Scientist: The target is a carboxymuconolactone decarboxylase-like domain-containing protein from Ktedonobacterales. Its site spans helices and loops, mixing hydrophobic and charged side chains.

The target sequence is: MHDQSPQSFQRLKDALLSGPGETSAALRQLLARQPDHLLRTPGESLDEALPAELKDYTTKVVTHAYKVMDQDVERLRAHGYTEQAIFEITVSVAFGAGDLCLTRGLAALEGATHAPEER

The starting antibody Fv is: VH: QVHLVQSGSELKKPGASVKVSCKASGYTYNPHQYKWVRQAPGQGLEWMGWISVLVDKPAYAQGFTGRFVFSLDTSVDTAFLEISSLKTEDTGIYYCATIFYDLQDSDSSSLKLFEVWGRGTLVTVSS VL: QSVLTQPPSASGTPGQSVNISCSGSSSNIGSNSVYWYQQLPGTAPKLLIYRNSNRHSGVPDRFSGSKSDTSASLAISGLRSEDEADYYCATWDSSLSQWLFGGGTKLTVL

Colleague: All structures and binding effects here are computed rather than measured. Numbering is sequential along each chain. Binder residues are marked heavy-chain or light-chain; the others are the target's.

Scientist: Is the heavy-chain S52D candidate predicted to bind better, worse or the same as the starting design?

Colleague: Far worse. The serine only grazes target A49 and P51, and with aspartate the binder has no reliable placement. A charge probably suits these nonpolar neighbours poorly, so serine stays.

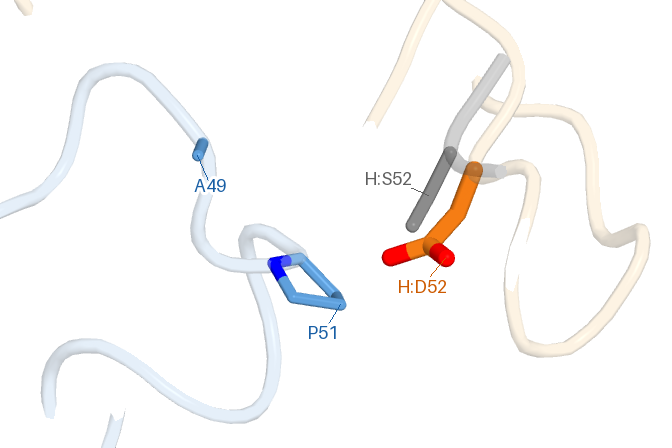
Heavy-chain S52D is overlaid on the earlier pose, with the old side chain gray, the new one orange, and target A49 and P51 blue. These views use one predicted model apiece and draw its polar contacts as dashes; the discussion ignores those that don't recur across predictions.

Scientist: Are heavy-chain Y101W, light-chain Y35H and light-chain R51L together deleterious to predicted binding?

Colleague: Yes, severely. Both tyrosines hydrogen-bond to target E48, and the arginine forms a salt bridge with it. Heavy-chain Y101 also rests against L30, L46 and A49. The candidate's pose is uncertain; disturbing the partners of E48 is a plausible cause, though no single change can be blamed.

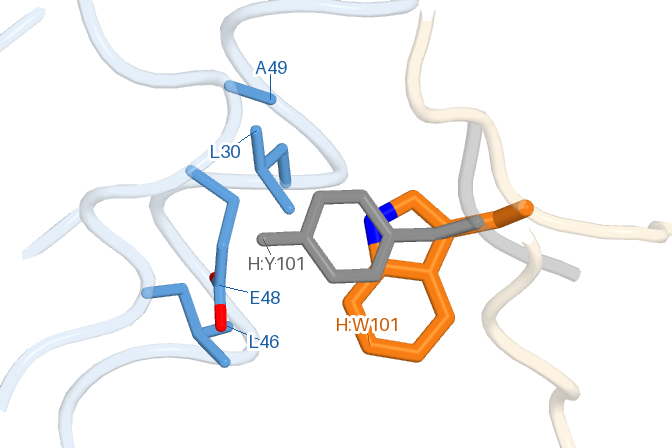
Heavy-chain Y101W is overlaid on the earlier pose beside target L30, L46, E48 and A49.

Scientist: Is light-chain R51Y expected to keep, gain or lose binding?

Colleague: Likely to lose a great deal. The arginine lies against target H37 and pairs with E48. Tyrosine offers bulk without positive charge, which may be why no dependable pose emerges.

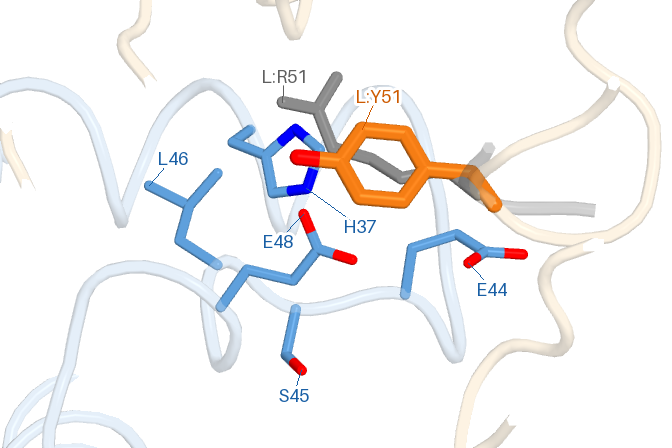
Light-chain R51Y is shown with target H37, E44, S45, L46 and E48.

Scientist: What do heavy-chain Q33R, light-chain R51N and light-chain W92D do to binding?

Colleague: They greatly weaken predicted binding, leaving the pose unresolved. Originally, the glutamine hydrogen-bonds to the backbone of target E48, the arginine pairs with its charge, and the tryptophan covers A52. Polar pairing and hydrophobic packing may both suffer.

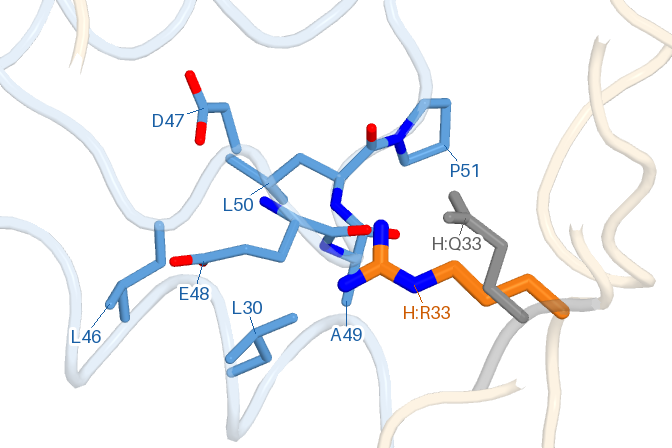
Heavy-chain Q33R is overlaid on the earlier pose near target L30 and L46 through P51.

Scientist: Is heavy-chain D105N better, worse or the same as the best design so far?

Colleague: About the same in predicted binding. The aspartate's backbone hydrogen bond to target R33 gives way to a glancing contact, and light-chain N32 loses its hydrogen bond to K55. Neither bond seems essential, but the change is not kept.

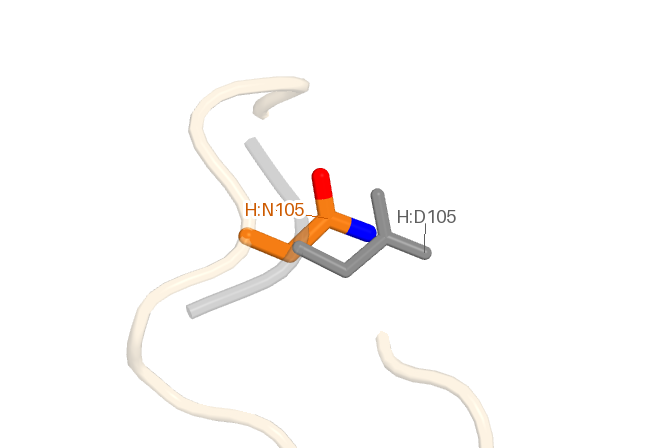
Heavy-chain D105N is shown with no target residue close enough to draw.

Scientist: Are heavy-chain K57N, L103E and S110N deleterious to modelled binding?

Colleague: Yes, strongly. The lysine forms a salt bridge with target E53 and a hydrogen bond to the H79 backbone, the leucine meets L30, and the serine brushes H37. The new contacts are uncertain, but removing a charge pair and putting a carboxylate beside L30 could each be costly.

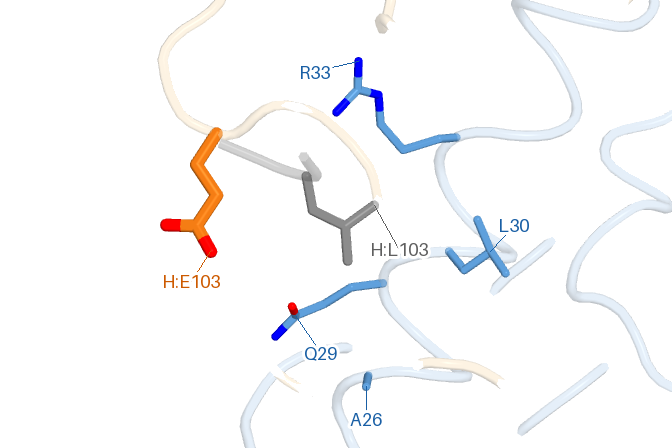
Heavy-chain L103E is overlaid on the earlier pose near target A26, Q29, L30 and R33.

Scientist: Should light-chain W99Y keep, gain or lose binding?

Colleague: It is predicted to lose heavily, with no settled pose. The tryptophan makes only marginal contact with target E48, so the contacts do not explain this. Its large ring might support the junction between the antibody's chains.

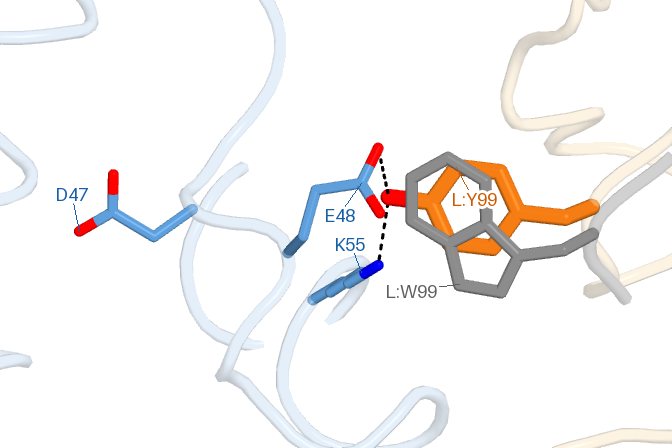
Light-chain W99Y is shown with target D47, E48 and K55.

Scientist: What happens to binding with heavy-chain I99L, light-chain S31T and light-chain W99L?

Colleague: It weakens sharply in the prediction, and the placement becomes unreliable. The isoleucine sits against target E48 and A49, while the serine and tryptophan skim G43 and E48, respectively. Altered branching or loss of the ring could spoil the fit around E48, but their effects cannot be separated.

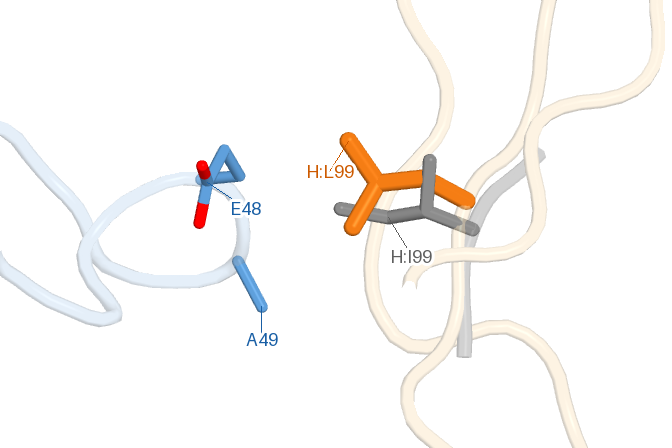
Heavy-chain I99L is shown with target E48 and A49.

Scientist: Is a candidate with heavy-chain L54V, light-chain R51N and light-chain S94E better, worse or the same?

Colleague: Far worse for predicted binding, with no trustworthy pose. The leucine contacts target A26 and L27 and hydrogen-bonds through its backbone to S24; the serine lightly touches K55. Valine has less reach, and asparagine cannot replace the arginine's salt bridge to E48, so several losses may combine.

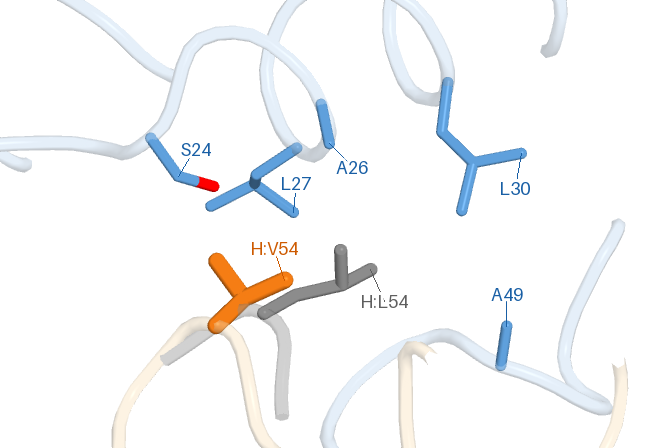
Heavy-chain L54V is overlaid on the earlier pose near target S24, A26 and L27.

Scientist: Is heavy-chain S52K deleterious to predicted binding?

Colleague: Yes, very much so, and the new contacts cannot be assigned. With aspartate and lysine both faring badly, the serine's faint contact with target A49 and P51 may reflect a space too tight for larger, charged side chains.

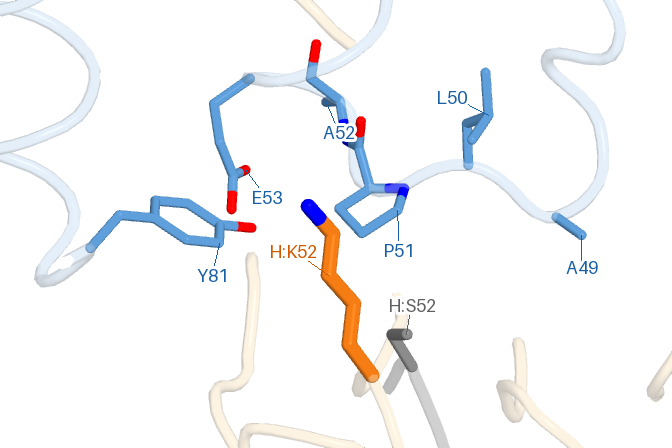
Heavy-chain S52K is overlaid on the earlier pose near target A49 through E53 and Y81.

Scientist: Are heavy-chain L54T, V55F and Y101M expected to keep, gain or lose binding?

Colleague: Likely to lose much of it. The leucine covers target A26 and L27, the valine meets P51, and the tyrosine combines packing with a hydrogen bond to E48. No clear pose results. Threonine's polarity, phenylalanine's bulk and methionine's lack of a hydroxyl are all possible causes.

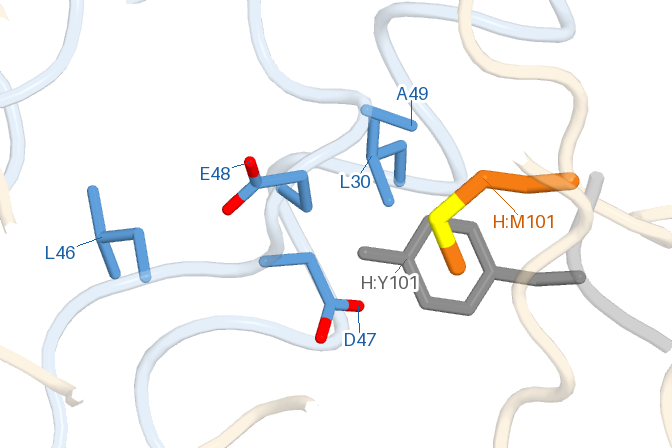
Heavy-chain Y101M is shown with target L30 and L46 through A49.

Scientist: What does heavy-chain L54F alone do to binding?

Colleague: It weakens computed binding greatly. Leucine fits against target A26 and L27 with its backbone bonded to S24, whereas the phenylalanine candidate has no convincing placement. Both are hydrophobic, so shape probably matters here.

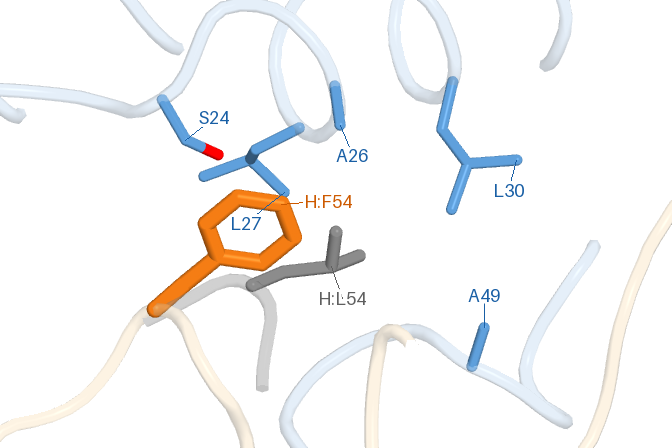
Heavy-chain L54F is overlaid on the earlier pose near target S24, A26 and L27.

Scientist: Does heavy-chain L103T come out better, worse or the same?

Colleague: About the same for predicted binding. Contact with target L30 disappears and the pose shifts. Heavy-chain Q33 loses its bond to the E48 backbone, and heavy-chain K57 lets go of E53 and H79. In apparent compensation, heavy-chain H32 meets A49, heavy-chain S52 meets P51, and heavy-chain W50 hydrogen-bonds to E53. The starting design remains the best so far.

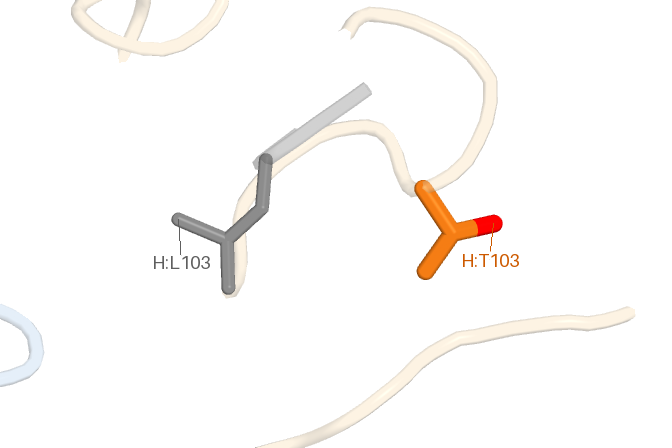
Heavy-chain L103T is shown with the old binder overlaid on the new pose and no target residue near enough to draw.

Scientist: Is light-chain N54R deleterious to binding?

Colleague: No, it is predicted to be advantageous. Asparagine has no stable target contact, while arginine forms a salt bridge with E44. Its length and positive charge seem to suit this acidic loop, adding a contact from a previously idle position. This change is carried forward.

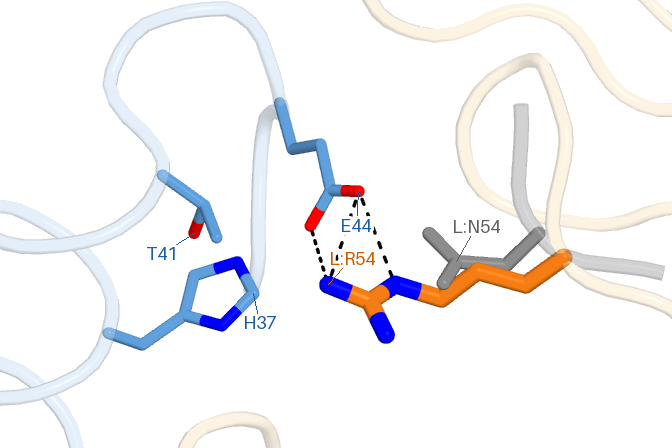
Light-chain N54R is shown with target H37, T41 and E44.

Scientist: On that design, should heavy-chain D105I, heavy-chain S110T and light-chain R51Y keep, gain or lose binding?

Colleague: They are expected to lose a lot, leaving the pose in doubt. The aspartate's backbone bonds to target R33, the serine grazes R33 and H37, and the arginine contacts H37 and E44 while pairing with E48. Light-chain R51Y is damaging alone in the starting design, making it a likely contributor.

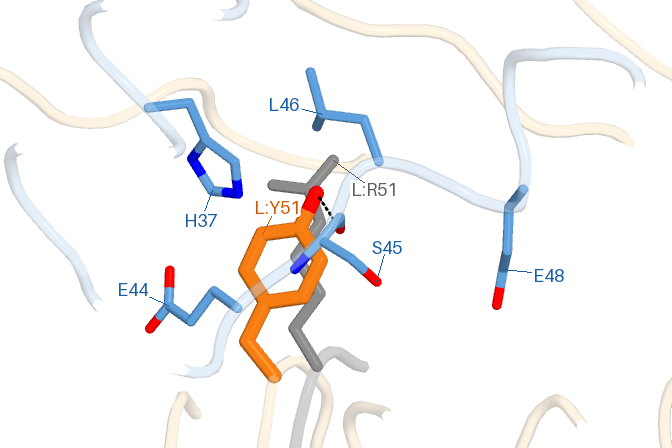
Light-chain R51Y is shown among target H37, E44, S45, L46 and E48.

Scientist: What do heavy-chain L54F, heavy-chain S110Q and light-chain R54N do to binding?

Colleague: They weaken modelled binding drastically, and no firm pose remains. The reversal removes the salt bridge to target E44, and phenylalanine repeats a poorly tolerated change beside A26 and L27. The effect of replacing the serine, which only brushes R33 and H37, is unclear. Light-chain R54 stays.

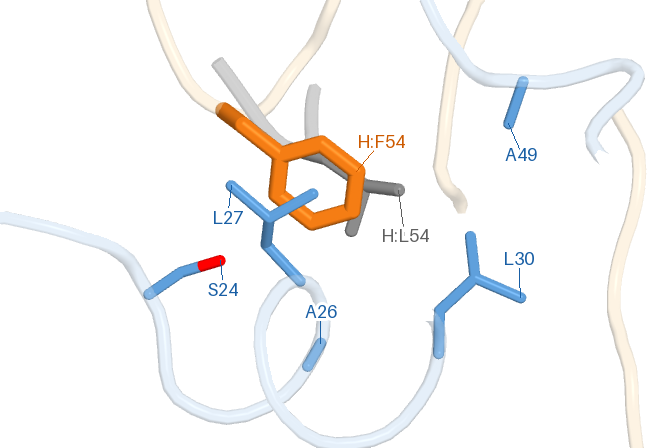
Heavy-chain L54F is overlaid on the earlier pose beside target S24, A26, L27, L30 and A49.

Scientist: Are heavy-chain N30D, H32M and S106E better, worse or the same as the best design so far?

Colleague: Better in predicted binding, and all are kept. Histidine only skims target A26 and A49, whereas methionine settles against A49. Glutamate just reaches K13, where serine has no lasting contact, and heavy-chain position 30 has none before or after. Nonpolar packing and weak charge attraction may help, but no change is isolated.

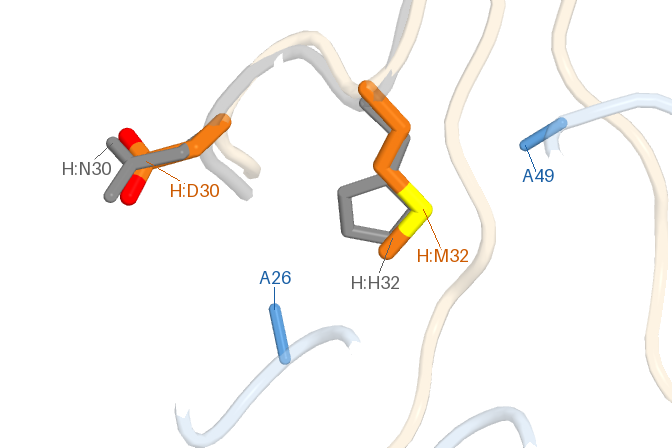
Heavy-chain H32M and N30D are shown with target A26 and A49.

Scientist: Which design is best overall?

Colleague: The one combining light-chain N54R with heavy-chain N30D, H32M and S106E. It is predicted to bind far better than the start, with moderate confidence in its interface.

Its sequence is: VH: QVHLVQSGSELKKPGASVKVSCKASGYTYDPMQYKWVRQAPGQGLEWMGWISVLVDKPAYAQGFTGRFVFSLDTSVDTAFLEISSLKTEDTGIYYCATIFYDLQDEDSSSLKLFEVWGRGTLVTVSS VL: QSVLTQPPSASGTPGQSVNISCSGSSSNIGSNSVYWYQQLPGTAPKLLIYRNSRRHSGVPDRFSGSKSDTSASLAISGLRSEDEADYYCATWDSSLSQWLFGGGTKLTVL

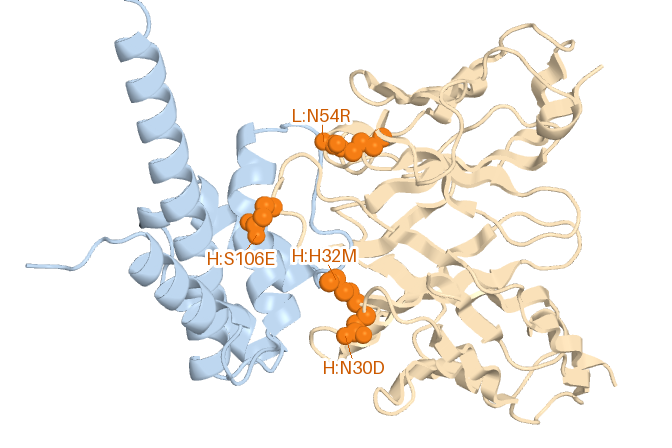
The whole final complex shows the target in pale blue, the binder in pale orange, and side chains that differ from the start as orange spheres.

Scientist: What does this target want from a binder?

Colleague: The predictions favor positive charges and hydrogen-bond donors around its acidic loop. Light-chain R51 and Y35 and heavy-chain Y101 engage E48, heavy-chain Q33 bonds to its backbone, and heavy-chain I99 and L113 flank it. Light-chain R54 pairs with E44, and beyond the loop heavy-chain K57 pairs with E53.

They also favor well-fitted hydrophobic side chains: heavy-chain L54 against A26 and L27, heavy-chain M32 against A49, heavy-chain V55 against P51, heavy-chain Y101 against L30, and light-chain W92 against A52. Heavy-chain positions 103 and 105 tolerate threonine and asparagine, respectively.

They argue against replacing light-chain R51 with a neutral residue, putting a charge at heavy-chain position 52, placing phenylalanine at heavy-chain position 54, or shrinking light-chain W99. A residue with little target contact is not necessarily free to change.